Interviewer: The target is a DUF4123 domain-containing protein from Planctomycetota: MLDEPAFKTLHEVLFRHRRSHVYAVLDGASVPDLVPRLAAGKQANCCLFSGDLSPDLAAAAPYLVQLDPAAALTRALLTEGWRGHWGIYACVDDRVPFMDMRRHFRRFLMVRSPEGESVYFRFYDPRVFRVYLPTCNEKEMEHVYGPVKFFGLEDADGSVLRVWKHTLSPRVEKIPLGAGVGAGR

The starting minibinder is: MLFPIKSDSDILVQIILYKLFAFGRPKDPEEVLKEAKEYLKKQGVSDEEIKKIMEKLEKILKKQ

Predicted starting complex, target first:
Amino acid sequence: MLDEPAFKTLHEVLFRHRRSHVYAVLDGASVPDLVPRLAAGKQANCCLFSGDLSPDLAAAAPYLVQLDPAAALTRALLTEGWRGHWGIYACVDDRVPFMDMRRHFRRFLMVRSPEGESVYFRFYDPRVFRVYLPTCNEKEMEHVYGPVKFFGLEDADGSVLRVWKHTLSPRVEKIPLGAGVGAGR
Amino acid sequence: MLFPIKSDSDILVQIILYKLFAFGRPKDPEEVLKEAKEYLKKQGVSDEEIKKIMEKLEKILKKQ
């Protein structure tokens, strides 16, 4: 769990950008009681999976959330959840509608195997995404960013990565959050 | 298919499956496995780690 100075630094890294919204894509399999937490809040959110889901699948699904910088959910994500692989963050121009962001993230959530079976890409797991982003070429970068200005996500050492869309490939900025990154890994 | 992350090799499996299926033409499982092995060799992944990754990929691709 981050201490207060580290929380303030992380919050600034994500939220101090003018004319922007910050979205989280949260892994229901990692976040304790994600669906109840979303129901208790007022943030716009949706499950990224389609169709009628069993309760177990819905509980473990990825959720898109438009974050409120001042909300209790935001504090929980950036303190309780930091280094818990709860999700990733995206900074987007505030003129982009929520449903456009849903459409965007769904474009790379799933691919089909040669046999036609759906295979989900766990991009919203920061352990996957922090390895994936630096490997992107220009075509892959345009596809995964779309309207996103930068992604924010935890690194293995507890630093925050701010990964910008850039001319030929994403540009990684690693920002340390101080010595005391809780009991995380 | 939901694929949980239990080890570092699971991370590379996720990335390989996505790149091959999202950006390539549809291919049969044997072509996918060949391309994945070539990619891993180019990235300098050890022979031991390549073996683990290839076993996981085969299970996923041959399941159906």
């Amino acid at each position: 769990m981050l201490d207060e100075p580290a929380f303030k630094t992380l919050h600034e890294v994500l939220f101090r950008h003018r004319r922007s919204h910050v979205y989280a894509v949260l892994d229901g399999a990692s976040v304790p009681d994600l669906v109840p937490r979303l129901a208790a809040g007022k943030q716009a959110n949706c499950c990224l999976f389609s169709g009628d889901l069993s309760p177990d699948l819905a509980a473990a699904a990825p959720y898109l959330v438009q974050l409120d910088p001042a909300a209790a959910l935001t504090r929980a994500l950036l303190t309780e959840g930091w280094r818990g692989h709860w999700g990733i963050y995206a900074c987007v121009d505030d003129r982009v509608p929520f449903m456009d962001m849903r459409r965007h993230f769904r474009r790379f959530l799933m691919v089909r195997s040669p046999e036609g079976e759906s295979v989900y890409f766990r991009f919203y797991d920061p352990r996957v995404f922090r390895v994936y982003l630096p490997t992107c070429n220009e075509k892959e970068m345009e596809h995964v960013y779309g309207p996103v200005k930068f992604f924010g996500l935890e690194d293995a050492d507890g630093s925050v990565l701010r990964v910008w869309k850039h001319t030929l490939s994403p540009r990684v900025e690693k920002i340390p959050l101080g010595a005391g990154v809780g009991a995380g890994r | 298919m939901l694929f949980p992350i239990k080890s570092d090799s699971d991370i590379l499996v996720q990335i390989i499956l996505y790149k091959l299926f999202a950006f390539g033409r549809p291919k049969d499982p044997e072509e996918v496995l060949k391309e994945a092995k070539e990619y891993l060799k180019k990235q300098g992944v050890s022979d031991e780690e390549i073996k683990k990754i290839m076993e996981k990929l085969e299970k996923i691709l041959k399941k159906q």

All structures and binding effects here are predicted by computation, not measured.

What does Tyr18Phe/Phe23Pro do to the binder?

Designer: It is predicted to weaken binding. Both positions lie in helix 1. Phe18 stays against target Phe108, Phe121 and Tyr132, but lacks the hydroxyl that bonded to target His143. Pro23 keeps only His143 of the old ring's target neighbours, losing Lys139 and Glu140. Either replacement could be responsible.

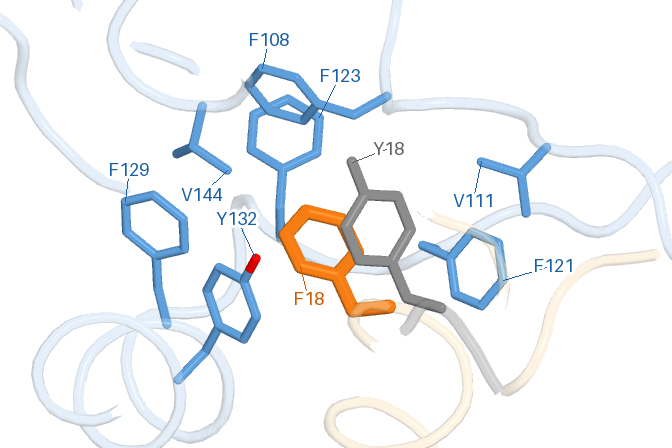
Tyr18Phe, with the old side chain gray, the new one orange, and target residues including Phe108, Phe121 and Tyr132 blue. Dashes in these pictures mark polar contacts in a single prediction; a bond that most other predictions lack is treated as absent in the text.

Interviewer: And Gln14Gly, in the same helix?

Designer: Predicted affinity is about the same, so the starting design remains the parent. Glutamine lies against target Arg122 and hydrogen-bonds to its backbone, whereas glycine only grazes target Phe121. The glutamine apparently adds little.

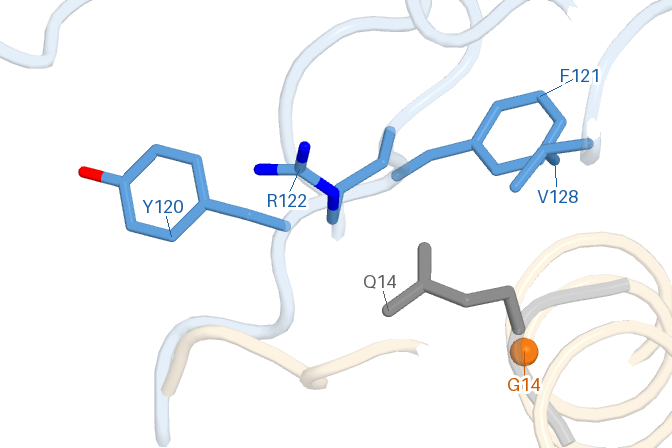
Gln14Gly beside target Phe121 and Arg122.

Interviewer: What about Ile15Asn/Lys19Glu?

Designer: This is expected to be a much weaker binder, and no reliable bound arrangement emerges. In the parent's helix 1, Ile15 covers target Val131 and Tyr132, while Lys19 hydrogen-bonds to target Thr135 and forms a salt bridge with target Glu140. Lost hydrophobic packing and charge repulsion are both plausible causes.

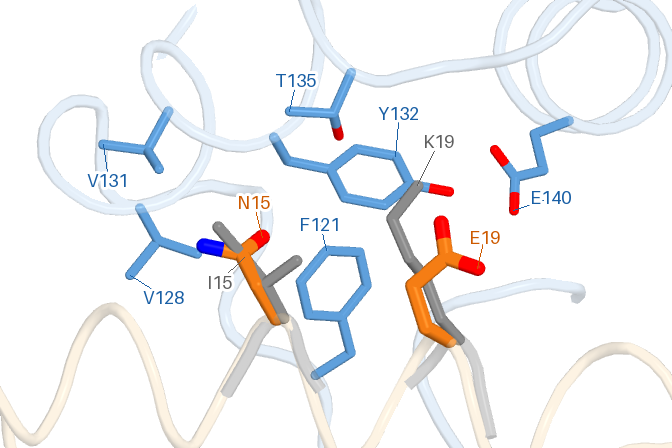
Ile15Asn/Lys19Glu with target Val131, Tyr132, Thr135 and Glu140.

Interviewer: How does Gln64Glu fare, at the binder's C-terminus?

Designer: It is level with the parent by the score and is not kept. Contact with target Glu115 disappears, as does a backbone hydrogen bond between binder Met1 and target Ser118, suggesting that neither matters much.

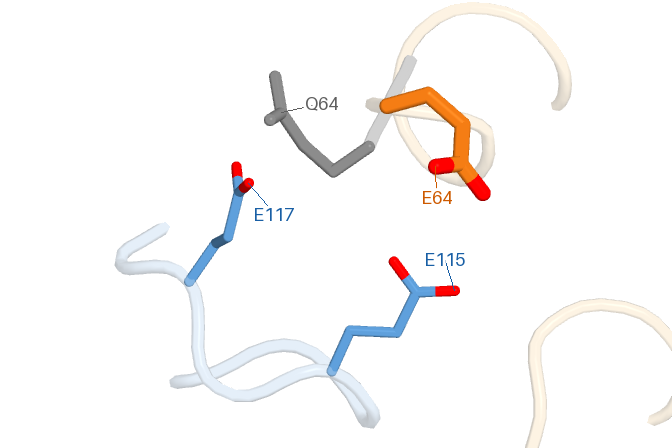
Gln64Glu near target Glu115 and Glu117.

Interviewer: And Leu12Tyr, in helix 1?

Designer: Predicted affinity is higher, and this variant becomes the parent. Leucine has no lasting contact with the target, but tyrosine reaches its Val131. The larger ring probably extends the hydrophobic interface.

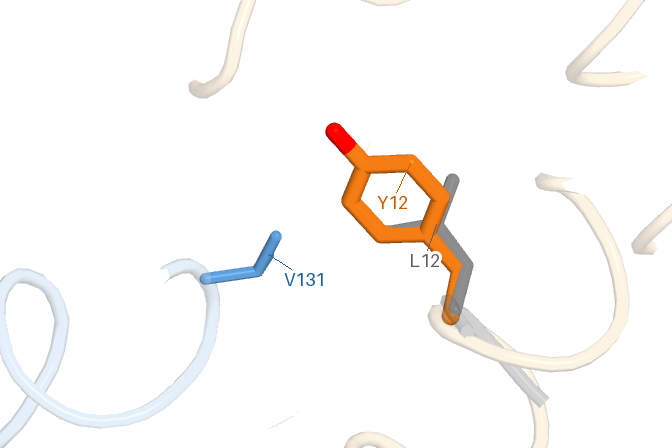
Leu12Tyr beside target Val131.

Interviewer: What happens with Phe21Glu/Phe23Ile, farther along that helix?

Designer: It is inferior by the score. Phe21 spans target Val111, Ser113 and Pro114, of which glutamate keeps only Val111. Ile23 loses hold of the target, and binder Lys19 loses its bond to the backbone of target Thr135. This pair alone cannot separate the replacements' effects.

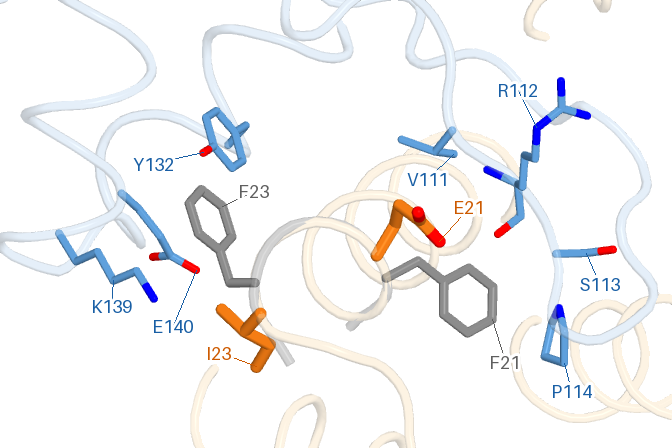
Phe21Glu/Phe23Ile with target Val111, Pro114, Lys139 and Glu140.

Interviewer: What does Tyr18Leu do?

Designer: It is predicted to weaken binding. Leucine keeps target Phe121 and Tyr132 and adds Phe123, but gives up Phe108 and Val111, while contacts shift elsewhere. Hydrophobicity alone seems insufficient here, since the smaller side chain lacks the ring's reach.

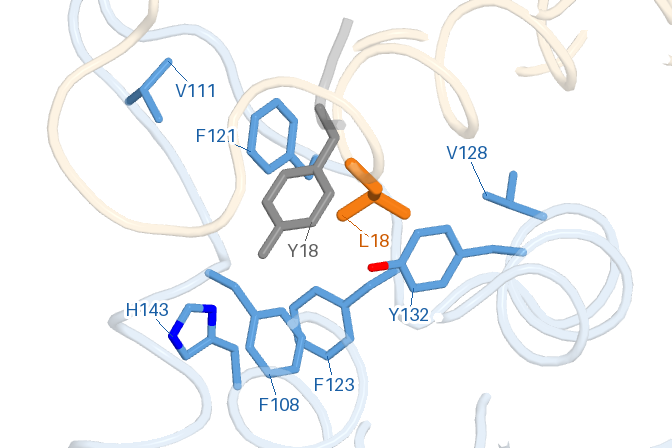
Tyr18Leu among target Phe108, Val111, Phe121 and Tyr132.

Interviewer: And Leu2Ile/Tyr18Asp?

Designer: Predicted affinity is far lower. Ile2, in the binder's opening loop, retains target Tyr120 and adds Phe49. Asp18 hydrogen-bonds to target Tyr132 but loses Phe108 and Val111. Burying a charge in this greasy pocket is the likelier problem, though it is not isolated.

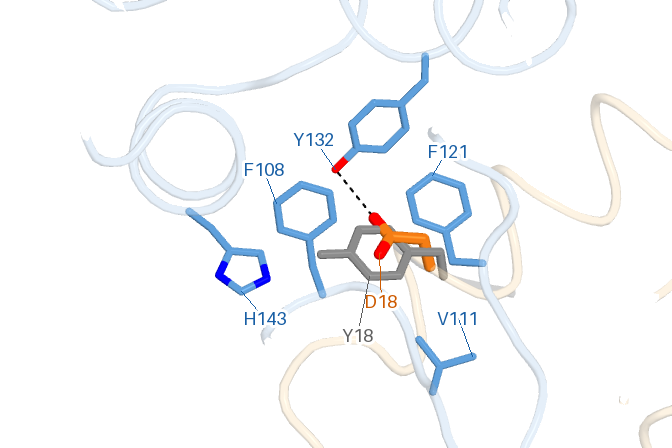
Tyr18Asp among target Phe108, Phe121 and Tyr132.

Interviewer: How about Gln14Tyr?

Designer: That is superior by the score and is carried forward. The hydrogen bond to target Arg122 gives way to packing across target Tyr120, Phe121 and Arg122. Since glycine here changes little, the ring probably exploits a surface that glutamine underuses.

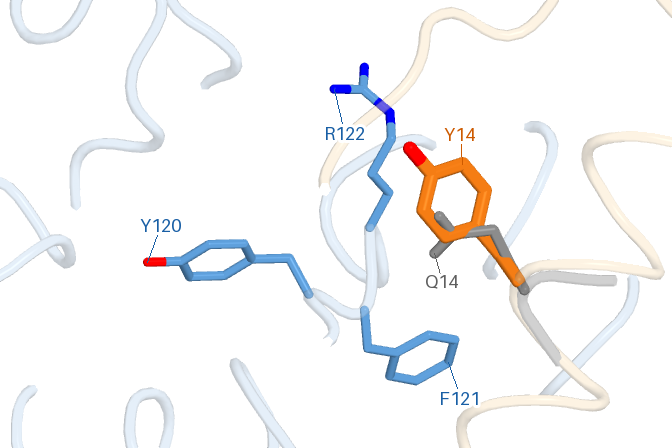
Gln14Tyr with target Tyr120, Phe121 and Arg122.

Interviewer: What comes of Tyr39Thr/Gln43Val, in helix 2?

Designer: The pair is predicted to strengthen binding, and both are kept. The old residues merely brush target Thr135; now both settle against it, and Val43 also meets target Pro134. Compact, branched side chains may let the helix sit closer. Binder Tyr14 also gains a hydrogen bond to the backbone of target Tyr120, while binder Met1 loses its backbone bonds.

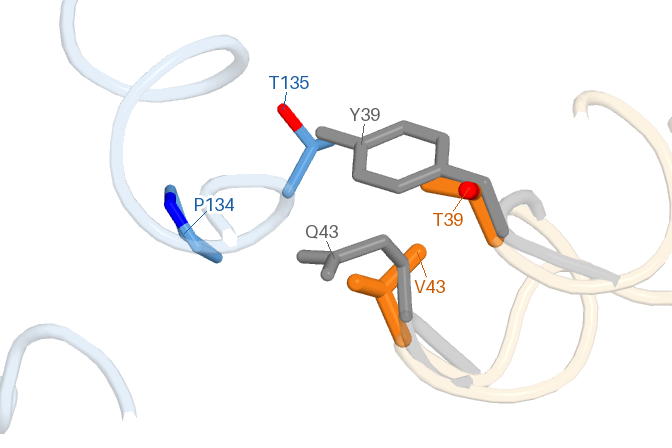
Tyr39Thr/Gln43Val near target Pro134 and Thr135, with the old binder laid onto the new pose.

Interviewer: And Phe23Ile by itself?

Designer: It is expected to be a weaker binder. Phenylalanine rests on target Glu140 and His143, whereas isoleucine makes no stable contact, presumably because it is too short. That could also explain the earlier Phe21Glu/Phe23Ile result.

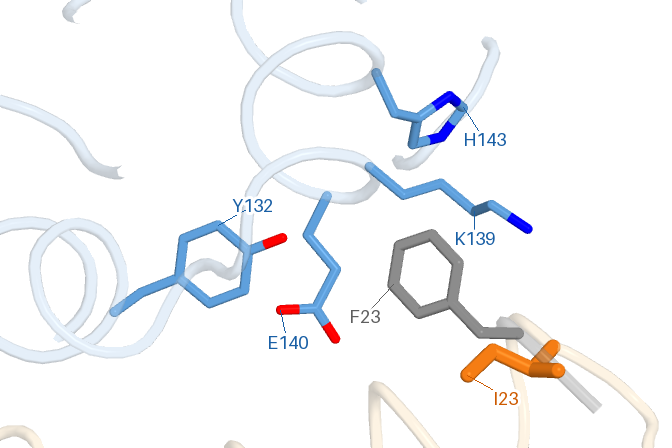
Phe23Ile near target Glu140 and His143.

Interviewer: What about Ile5Phe/Lys42Arg?

Designer: Predicted affinity is higher, making this the new parent. In the opening loop, Phe5 firms up a glancing contact with target Val128, and nearby Phe3 gains target Asp125 and Arg127. In helix 2, Arg42 hydrogen-bonds to the backbone of target Pro134 and Thr135, where lysine only skimmed the surface. Either replacement could supply the gain.

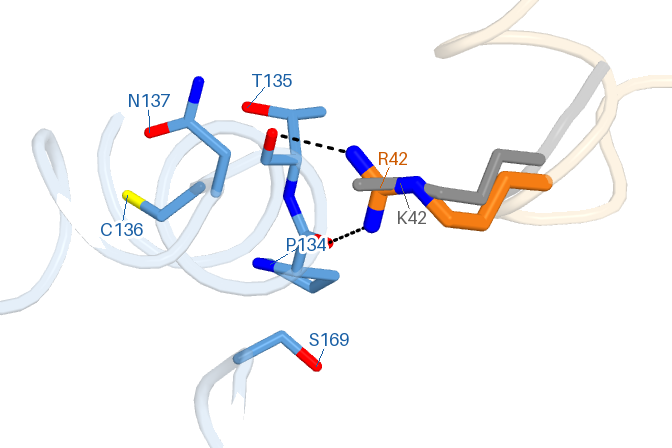
Lys42Arg beside target Pro134, Thr135 and Cys136.

Interviewer: How does Ile15Met/Arg42Asn compare?

Designer: It is far inferior by the score. Met15 still meets target Val131 and Tyr132 and adds Thr135, but the shorter Asn42 loses arginine's backbone bonds, and binder Tyr14 leaves target Val128. The missing bonds may contribute, although a poorer fit of flexible methionine cannot be excluded.

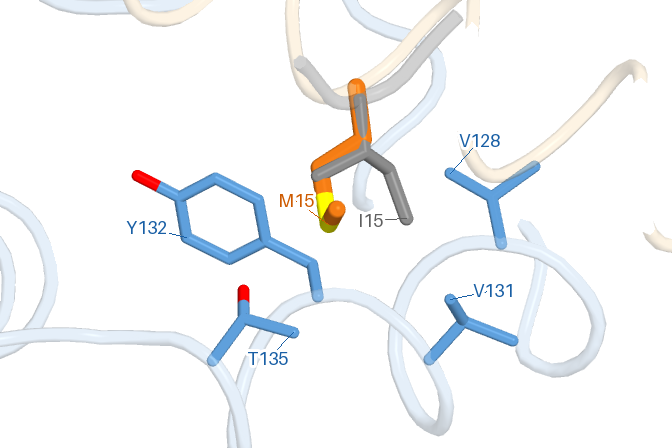
Ile15Met with target Val131, Tyr132 and Thr135.

Interviewer: And Tyr14Glu?

Designer: It is predicted to weaken binding greatly. Tyrosine now bonds to the backbone of target Tyr120 and Arg122 and lies against target Phe121 and Val128; glutamate scarcely reaches Arg122. Binder Phe3 and Arg42 lose contacts too. Removing the ring and placing a charge near hydrophobic surface probably both cost something.

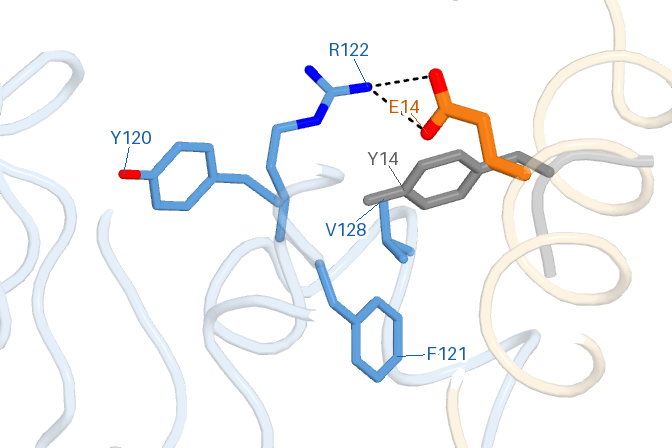
Tyr14Glu near target Phe121, Arg122 and Val128.

Interviewer: What does Phe3Glu/Tyr14Phe give?

Designer: Predicted affinity is essentially unchanged, and the parent stays. Glu3 lets go of target Asp125 and Arg127. Phe14 lacks tyrosine's hydrogen bonds but sits against target Val119 and Phe121, suggesting that the ring matters more than the hydroxyl.

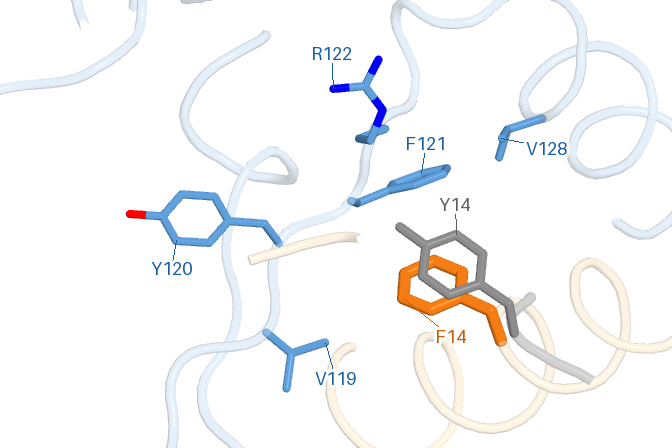
Tyr14Phe with target Val119, Phe121 and Arg122.

Interviewer: And Phe21Arg/Glu49Asp?

Designer: It roughly ties with the parent by the score and is not adopted. Arg21 trades target Val111, Ser113 and Pro114 for Val119, while position 49, in helix 3, has no persistent target contact either way. The ring at 21 appears dispensable.

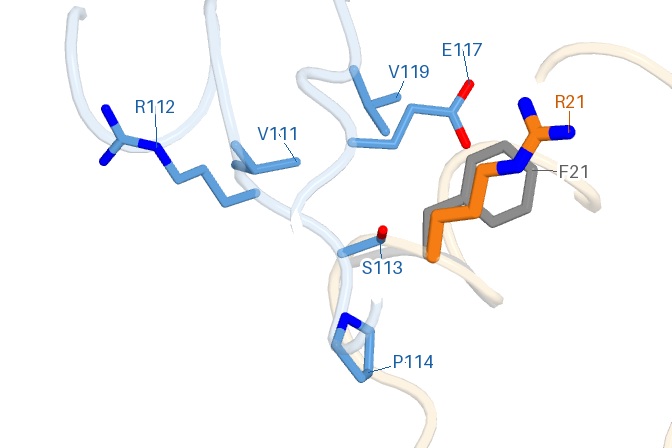
Phe21Arg near target Val111, Pro114 and Val119.

Interviewer: What happens with Met1Gln/Ile16Leu?

Designer: It is expected to bind about as well, so the parent stands. The N-terminal methionine's faint contacts with target Ala29 and Arg122 vanish, and neither residue at 16, in helix 1, engages the target. Binder Arg42 loses its bond to target Pro134 without evident cost.

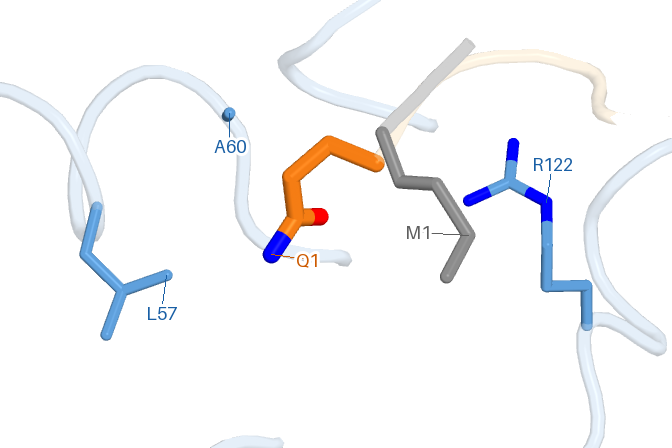
Met1Gln near target Leu57, Ala60 and Arg122.

Interviewer: How about Phe3Glu/Phe23His?

Designer: Predicted affinity is lower. Glu3 again loses target Asp125 and Arg127, while His23 leaves target His143 and only grazes Glu140. Because Phe3Glu is tolerated alongside Tyr14Phe, the smaller, more polar ring at 23 is the likelier cause.

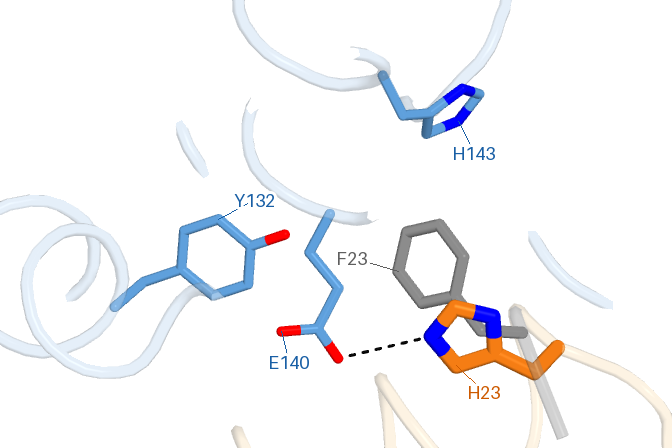
Phe23His near target Tyr132, Glu140 and His143.

Interviewer: Which design is best overall?

Designer: The one carrying Ile5Phe/Leu12Tyr/Gln14Tyr/Tyr39Thr/Lys42Arg/Gln43Val, which is expected to be a much stronger binder than the start and has a confidently modelled interface.

Its sequence is: MLFPFKSDSDIYVYIILYKLFAFGRPKDPEEVLKEAKETLKRVGVSDEEIKKIMEKLEKILKKQ

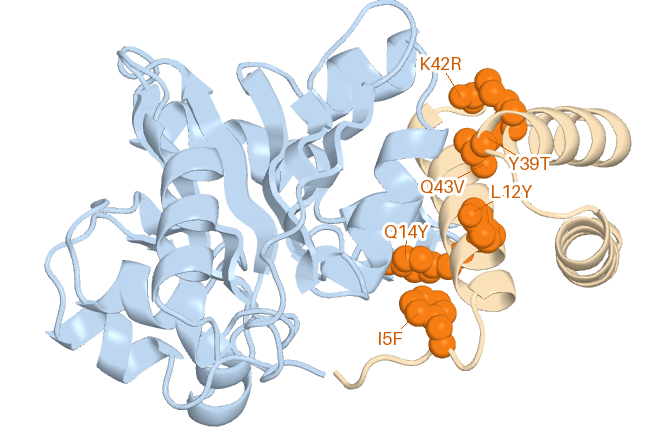
The final complex, with the target pale blue, the binder pale orange and side chains that differ from the start as orange spheres.

Interviewer: What does this target want from a binder?

Designer: The predictions favor an aromatic-rich helix 1 over target Phe121, Val128, Val131 and Tyr132. That means tyrosine at binder positions 12 and 18, tyrosine or phenylalanine at 14, and phenylalanine at 23 reaching target Glu140 and His143. They also support keeping hydrophobic Ile15 and the Lys19 salt bridge to target Glu140, though neither is changed alone.

In helix 2, they favor compact Thr39 and Val43 with a long hydrogen-bond donor, Arg42, around target Pro134 and Thr135. In the opening loop, they favor Phe5 against target Val128. All of those preferences come from paired replacements.

The binder's termini and positions 3 and 21 look more tolerant. The predictions disfavor acidic residues at 14, and probably at 18 and 19, as well as smaller side chains in place of the rings at 18 and 23.